Interviewer: The target is Prp, a bacterial cysteine protease that processes a ribosomal protein. The site on it is a chemical patchwork: greasy and aromatic side chains lie among positive ones, with negative charges close by. A binder has to cover the greasy parts and also find an answer to the charges. What suits such a surface? Here is the target chain.
Target: MTRVVYKKNHGHYFECTGHSNYDQNGKDLVCAAVSTLCCTLANSLMEKGIEPIAYEDGAVVIRTSEEDLETSTIFHTVMIGFDCLAEQYGDYIEIF
The starting binder is a nanobody, a single antibody domain that binds mainly through three loops, CDR1 to CDR3.
Starting nanobody: EVQLVESGGGLVQAGGSLRLSCVASGIDIEDDITAWYRQPPGNERDWVATIVEDSPAYADSVKGRFTVSRDNAKNTLYLQMNSLEPEDTATYYCWDFDNNIWGQGTLVTVSS

The predicted pose of the binder on its target:
């Protein structure tokens, strides 16, 4: 189960953690899509100088006080991607 | 007036266990994002665990050994640490998203 947390309150908080056991025969479509969205978010923010708190296999944690439109748009766009995934693969993704 | 106070740190041998507590005052941690971080000596503060709506997540380095939990009636965040390793030696801090505040930290030292 992929767990996604996103909150907006005087900045942005994002956390994405994969399910506890990807060893259930390796990669699947959901895992690849989640990894791509996390990578897109993290790298887009790093280009702006916003460094993730954690960026490892199985966890991406990003916190920023930046509230500018460009930063907010990046988060919003990526969260639309997660919403699309949850619509089709809701048994594998929970968004908080 | 608003504060987080960590406790429960100490010296423990490798393989041992500790339970950390973080008592919140002047705020309500229910429905908030609350987390544990740690700062090893001479290093940056690293994420350890988060809990939101009773859903926990963990850094890879502590997964399966640490458990985060929350008692909303006591307004307290907990971190149960088992199978401690020398690499877990750090000052442990609790953090609250809504108020963006940290506690003062509690030192955990794991000796081989």

Designer: Residue numbers simply count along each chain as shown, so they differ from standard antibody numbering. Every structure and every binding outcome discussed here is computed, not measured in a laboratory. In the starting model, CDR1 and CDR3 cover the target's Val5, Lys7 and Tyr13, while CDR2 runs past Arg3, Glu15 and Phe96. Each variant is compared with the incumbent, the best design so far.

Interviewer: Start at the end of CDR2, with Ala59→Tyr. What does the alanine do?

Designer: Very little. The binder's Ala59 only grazes the target's Glu56, while its neighbor Asp60 holds Glu56 through a backbone hydrogen bond. The tyrosine variant ranks lower than the incumbent, so alanine stays. Tyr59 does lie against Glu56, but Asp60 loses both its hydrogen bond and its packing there. The bulky ring probably displaces a neighbor that was already doing the job.

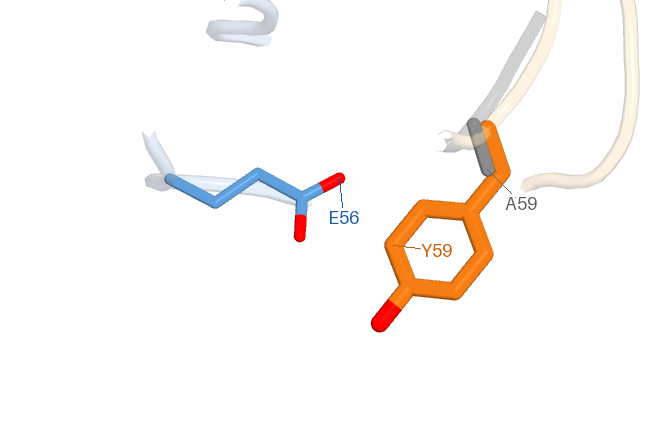
Close-up of Ala59→Tyr, with the old side chain in gray, the new one in orange and the target's Glu56 in blue. Dashes in these pictures mark polar contacts in a single prediction; the text follows the consensus of the predictions, so the two can differ.

Interviewer: Now CDR1, and Ile33→His. What is at stake there?

Designer: Ile33 is a greasy side chain resting on the target's Val5, Lys7 and Tyr13. With histidine there, the design ranks far lower, and the isoleucine is kept. His33 touches only Lys7, and the binder's Thr50 also loses its hydrogen bond to Tyr13. A likely reason is that a more polar ring covers this greasy patch poorly.

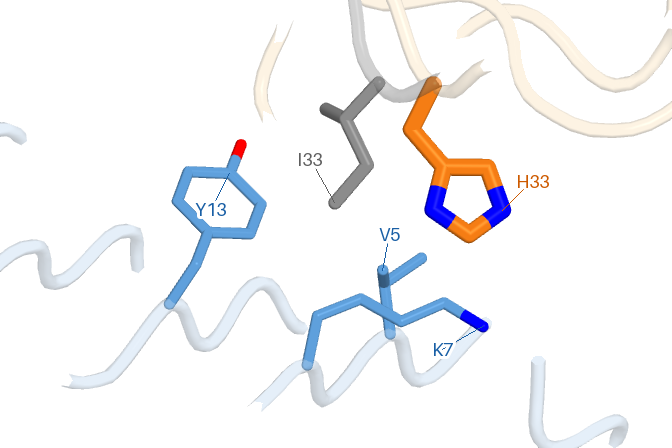
Close-up of Ile33→His, with the target's Val5, Lys7 and Tyr13.

Interviewer: In the middle of CDR2 sits a serine. Take Ser55→Tyr.

Designer: Ser55 is busy for its size. Both its backbone and its side chain hydrogen-bond to the target's Arg3, and it packs against Arg3 and Phe96. The swap ranks far lower, and serine remains. The model gives no trustworthy placement for this variant, so there are no new contacts to read. Tyrosine also carries a hydroxyl, but on a much larger side chain, which may not fit where serine does.

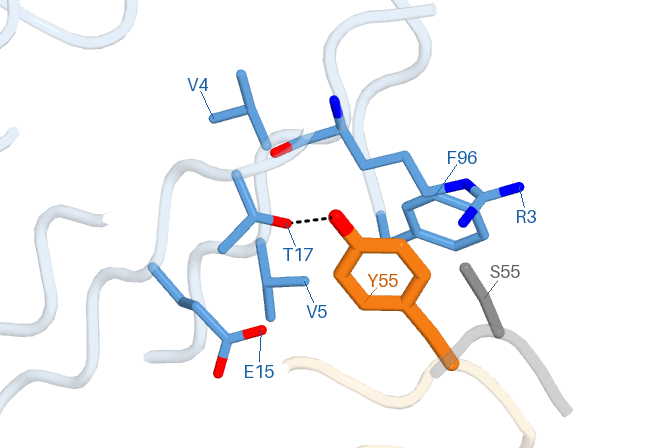
Close-up of Ser55→Tyr, with the target's Arg3, Val4, Val5, Glu15, Thr17 and Phe96.

Interviewer: Then go smaller at the same place: Ser55→Ala. That removes little more than the hydroxyl.

Designer: Which makes it a clean test of the side-chain hydrogen bond to Arg3. This variant too ranks far lower than the incumbent, and the serine is retained. Again the predicted complex is too uncertain to supply contacts. Alanine is small enough, so size can't be the whole story; the missing hydroxyl is the plausible culprit.

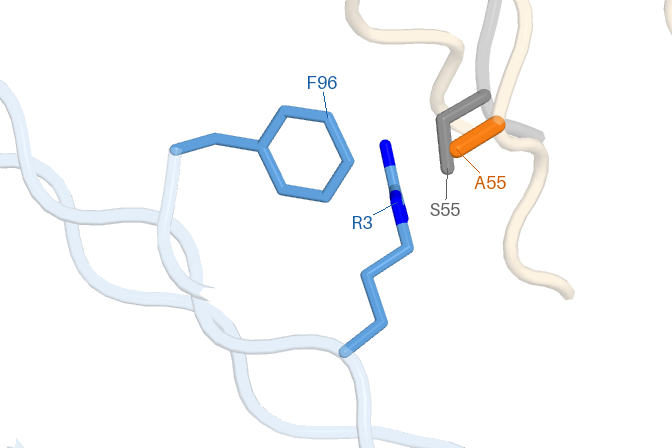
Close-up of Ser55→Ala, with the target's Arg3 and Phe96.

Interviewer: And Ser55→Trp, which offers a broad aromatic surface near Phe96?

Designer: It would have to make up for the same serine contacts with Arg3 and Phe96. It doesn't: the prediction ranks it far lower than the incumbent, which is unchanged. No reliable arrangement of the two chains emerges. Tryptophan is both much larger than serine and without its hydroxyl, so it probably combines the two problems.

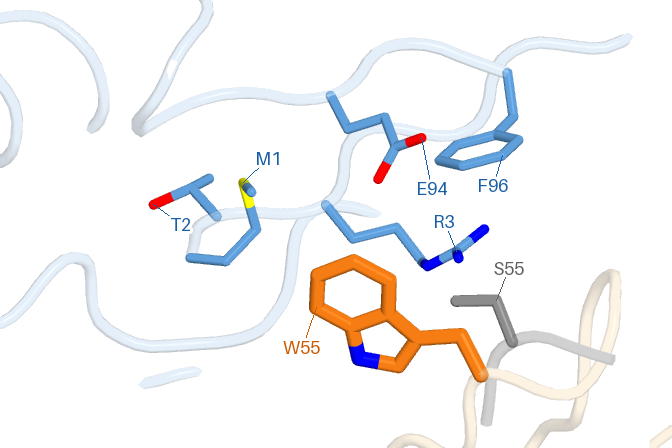
Close-up of Ser55→Trp, with the target's Met1, Thr2, Arg3, Glu94 and Phe96.

Interviewer: Thr50 is at the start of CDR2, near an acidic residue. What about Thr50→Arg, which puts a positive charge there?

Designer: Thr50 hydrogen-bonds to the target's Tyr13 and Glu15 and packs against Glu15. An arginine might be expected to pair with that glutamate, yet the variant ranks far lower, and threonine holds its place. The modelled pose is not dependable, so whether the pairing forms can't be said. Arginine is much longer than threonine, and room for it may be lacking.

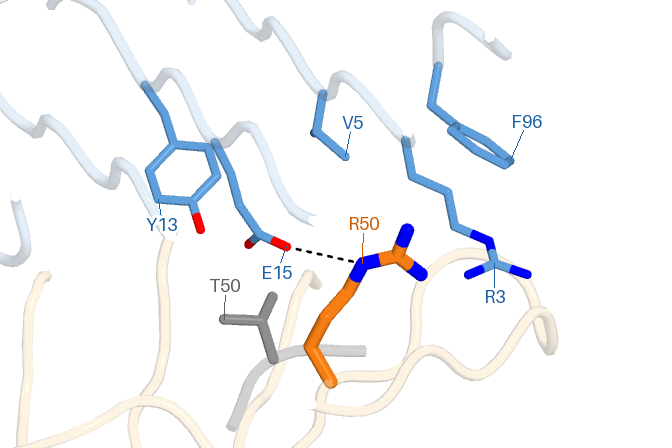
Close-up of Thr50→Arg, with the target's Arg3, Val5, Tyr13, Glu15 and Phe96.

Interviewer: Further along CDR2, consider Ala57→Asn.

Designer: Ala57 is a small side chain packed against the target's Thr17. Asparagine is larger and polar, and could in principle hydrogen-bond to that threonine. The design with it ranks far lower, leaving the incumbent as it was. No contact can be read with confidence from the predicted structure. The added bulk, the added polarity or both may be unwelcome here.

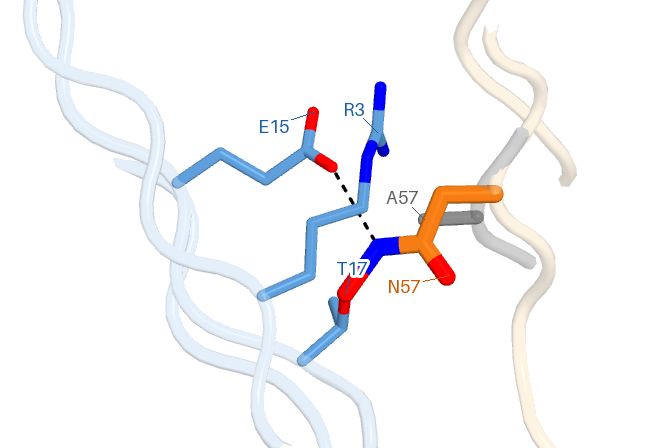
Close-up of Ala57→Asn, with the target's Arg3, Glu15 and Thr17.

Interviewer: Back to CDR1 for Ile33→Gln. It is closer to isoleucine in size than many alternatives, but polar.

Designer: The isoleucine it replaces still covers Val5, Lys7 and Tyr13 on the target. Glutamine ranks far lower, so Ile33 continues. The model doesn't settle on a believable complex. As with histidine, the likely cost is a polar group placed where a greasy one was covering the surface.

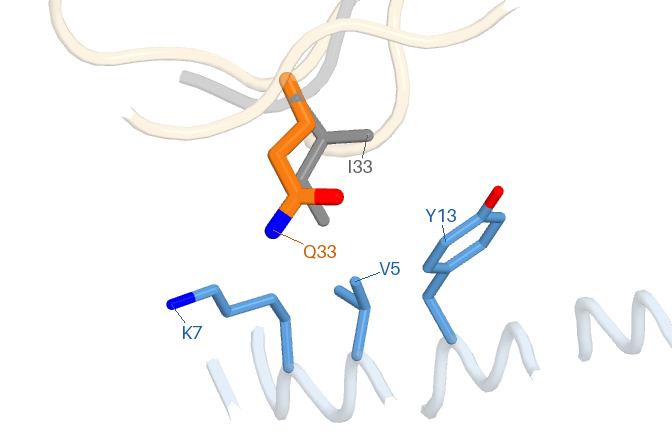
Close-up of Ile33→Gln, with the target's Val5, Lys7 and Tyr13.

Interviewer: Ile33→Tyr, then, keeps a good deal of greasy surface.

Designer: It does, and it could stack on the target's Tyr13, one of the three residues that Ile33 covers. Even so, the variant ranks far lower and isn't carried forward. Its placement is too doubtful to interpret. Tyrosine is bulkier than isoleucine and ends in a polar hydroxyl, so either feature could be the trouble.

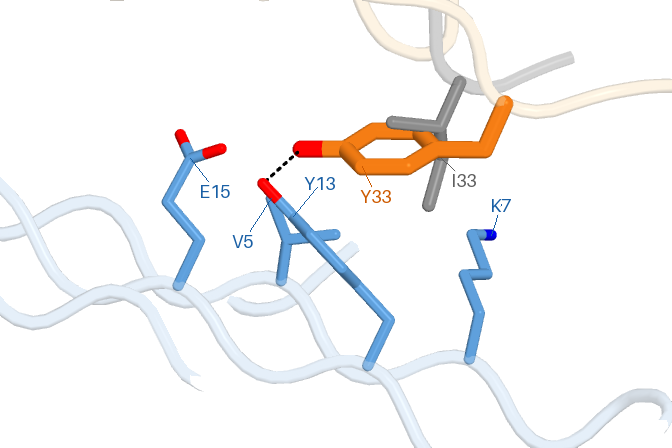
Close-up of Ile33→Tyr, with the target's Val5, Lys7, Tyr13 and Glu15.

Interviewer: Between Ser55 and Ala57 sits a proline. What does Pro56→Asn change?

Designer: On contacts alone, Pro56 looks dispensable, since it only skims the target's Arg3. Yet the asparagine variant ranks far lower, and the proline stays. Asn56 skims Arg3 in the same way, so the differences lie elsewhere. Phe97 now reaches the target's His12 and Asp98 hydrogen-bonds to Asn9, but Glu53 leaves Phe96 and Asp60 lets go of Glu56. Proline stiffens a backbone, so losing it may let the loop shift.

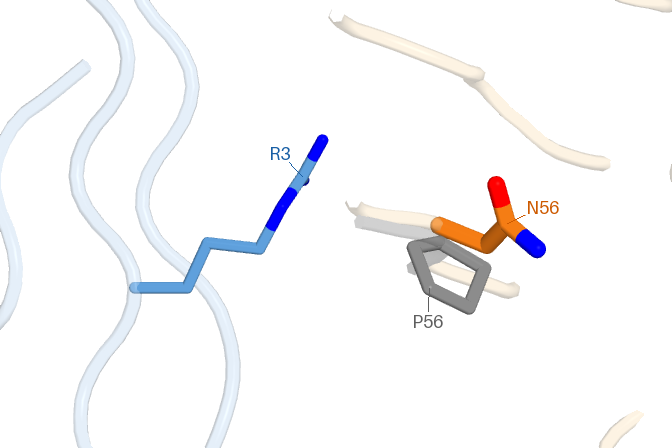
Close-up of Pro56→Asn, with the target's Arg3.

Interviewer: Return to Thr50, this time with Thr50→Tyr. It keeps a hydroxyl.

Designer: The group to match is the threonine's, which bonds to Tyr13 and Glu15 of the target. The tyrosine version ranks far lower than the incumbent, and Thr50 is kept. No firm binding arrangement is predicted. Like arginine, tyrosine is much bigger than threonine, so limited space is a reasonable reading of both results.

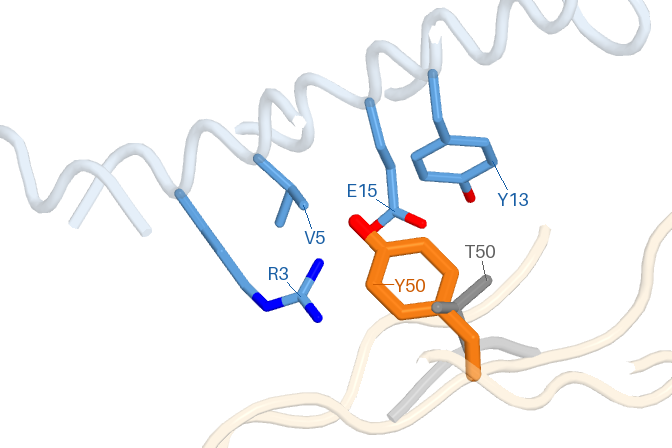
Close-up of Thr50→Tyr, the variant laid onto the earlier design's pose, with the target's Arg3, Val5, Tyr13 and Glu15.

Interviewer: And an aromatic at the proline, Pro56→Tyr?

Designer: The proline has only its light touch on Arg3 to give up, and a tyrosine could reach further. The result is a design that ranks far lower, so the incumbent keeps its proline. The computed complex is not clear enough to show what Tyr56 would touch. The loss of proline's stiffness is again a candidate cause, though the contacts can't confirm it.

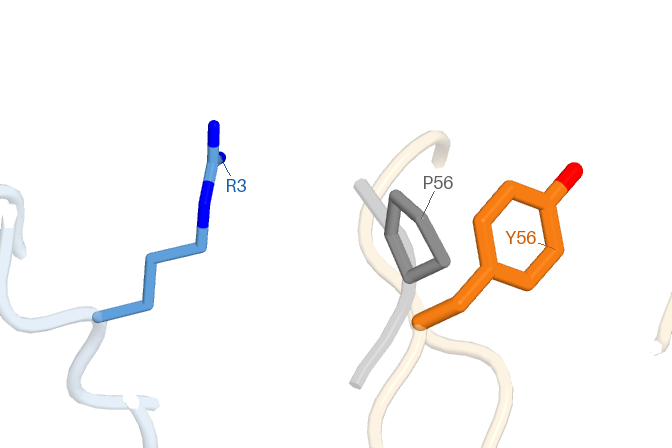
Close-up of Pro56→Tyr, with the target's Arg3.

Interviewer: Over to CDR3, then, and Trp95→Arg.

Designer: Trp95 lays a large aromatic face on the target's Tyr13 and Arg63. Arginine replaces that face with a positive charge. The variant ranks far lower, and tryptophan remains. The pose can't be trusted in detail, but a positive side chain next to the target's own Arg63 would be expected to meet repulsion.

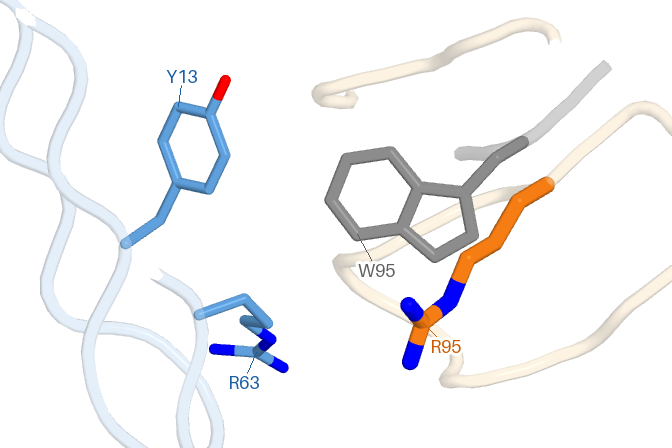
Close-up of Trp95→Arg, with the target's Tyr13 and Arg63.

Interviewer: Two residues on is another aromatic. What of Phe97→Met?

Designer: Phe97 packs on the target's Lys7, Asn9 and Tyr13. Methionine is also greasy, but flexible and not aromatic. This one ranks higher, and becomes the new incumbent. Met97 keeps Lys7 and Tyr13 but gives up Asn9, and Thr50 loses its hydrogen bond to Tyr13. In exchange, the neighboring Asp98 forms a salt bridge with Lys7. That pairing of opposite charges is the likeliest gain, perhaps because the slimmer side chain leaves it room.

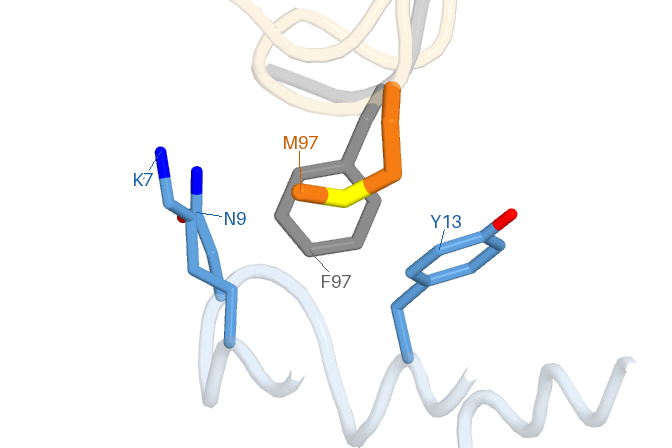
Close-up of Phe97→Met, with the target's Lys7, Asn9 and Tyr13.

Interviewer: With Met97 in place, try Trp95→Phe.

Designer: The tryptophan still rests on Tyr13 and Arg63. Phenylalanine keeps an aromatic ring but a smaller one. The swap ranks higher, so Phe95 joins Met97 in the incumbent. Phe95 holds on to Arg63 and drops Tyr13; elsewhere Asn100 now packs on the target's His10, while Ala57 loses a contact with Arg3. On balance the contacts don't clearly account for the improvement, though a smaller ring may let CDR3 settle better.

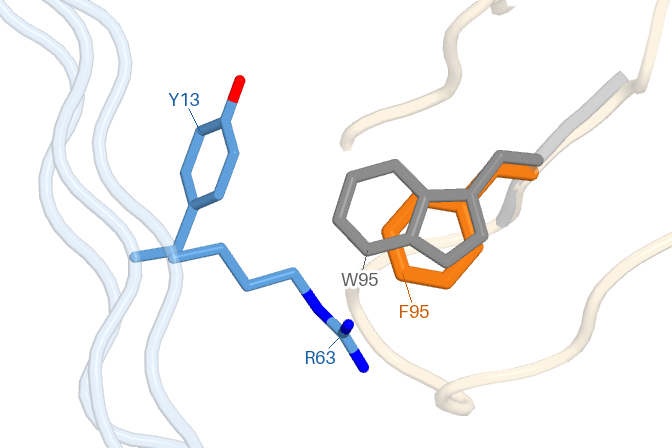
Close-up of Trp95→Phe, with the target's Tyr13 and Arg63.

Interviewer: Does the proline look different in this new setting? Take Pro56→Leu.

Designer: Its own contact is the same faint one with Arg3. Leucine is greasy like proline but lacks its rigid ring. The variant ranks far lower, and the incumbent is unaltered. Leu56 touches Arg3 just as faintly. Trp102 gains packing on Arg63, but Ile33 loses Tyr13 and Asp60 again releases Glu56. A loosened loop would fit this, as it would the asparagine and tyrosine results.

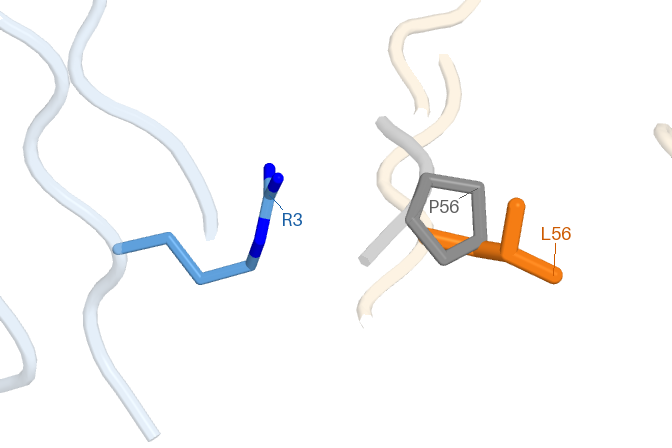
Close-up of Pro56→Leu, with the target's Arg3.

Interviewer: What if a proline is added instead, with Ala59→Pro?

Designer: Ala59 still does no more than graze Glu56. With proline there, the design ranks level with the incumbent, which is therefore left alone. Pro59 grazes Glu56 too, and the rest of the interface looks the same. A compact side chain in place of another, with little contact to win or lose, would explain the tie.

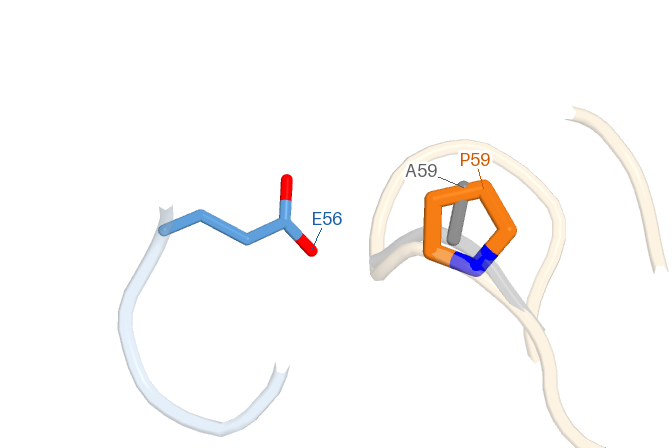
Close-up of Ala59→Pro, with the target's Glu56.

Interviewer: And Ala57→Gly, which trims a side chain away entirely?

Designer: What goes is the small methyl group that packs on Thr17. Even so, this variant ranks higher and takes over as the incumbent. Gly57 merely brushes Arg3, Glu15 and Thr17. Around it, Trp47 gains packing on Glu15, Val52 gains Val5, and Asp60's side chain hydrogen-bonds to the backbone of the target's Gly58; Asn100 loses His10. Less bulk and a more flexible backbone may let CDR2 sit closer.

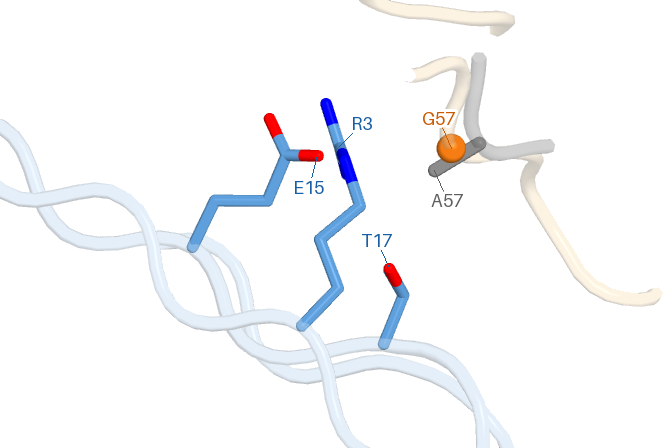
Close-up of Ala57→Gly, with the target's Arg3, Glu15 and Thr17.

Interviewer: So which design stands at the end, and how does it compare with the start?

Designer: The best is the incumbent carrying Trp95→Phe + Phe97→Met + Ala57→Gly. It ranks far higher than the starting nanobody, and its interface is predicted with confidence. Whether it binds in reality is unknown.
Final nanobody: EVQLVESGGGLVQAGGSLRLSCVASGIDIEDDITAWYRQPPGNERDWVATIVEDSPGYADSVKGRFTVSRDNAKNTLYLQMNSLEPEDTATYYCFDMDNNIWGQGTLVTVSS

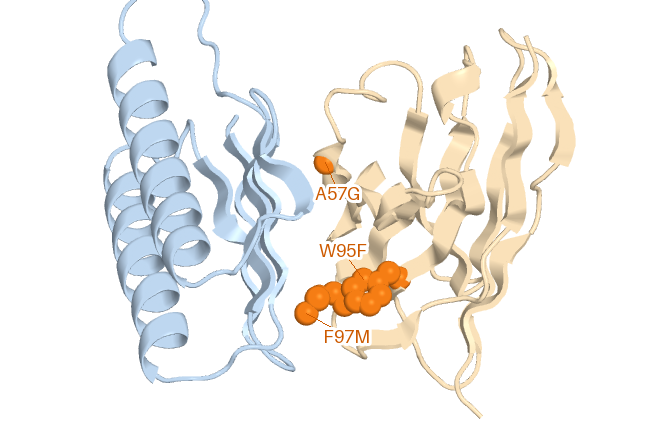
The whole final complex, with the target in pale blue, the binder in pale orange and the side chains that differ from the start as orange spheres.

Interviewer: What, then, does this target want from a binder?

Designer: The predictions favor a greasy, compact side chain at position 33, over the target's Val5, Lys7 and Tyr13; isoleucine outranks histidine, glutamine and tyrosine. At 50 they favor small, hydrogen-bonding threonine beside Tyr13 and Glu15, and at 55 serine, which is small and also has the hydroxyl for Arg3. Alanine shows that small size alone isn't enough there.

Interviewer: And the residues that touch little?

Designer: They can still matter. Pro56 has almost no contact, yet every replacement tried ranks far lower, so the loop's shape is probably what counts. At 57, less is better: glycine over alanine, and alanine over asparagine. At 59, alanine and proline tie, while tyrosine costs Asp60 its hold on Glu56.

Interviewer: That leaves CDR3.

Designer: At 95 the predictions favor an aromatic ring against Arg63, with phenylalanine ahead of tryptophan and a positive charge to be avoided. At 97, methionine outranks phenylalanine, and Asp98 beside it can then pair with Lys7. The broad lesson is to cover the greasy patch, answer the target's positive charges with hydroxyls or a negative charge, and keep CDR2 slim. A bigger side chain isn't automatically a better one here.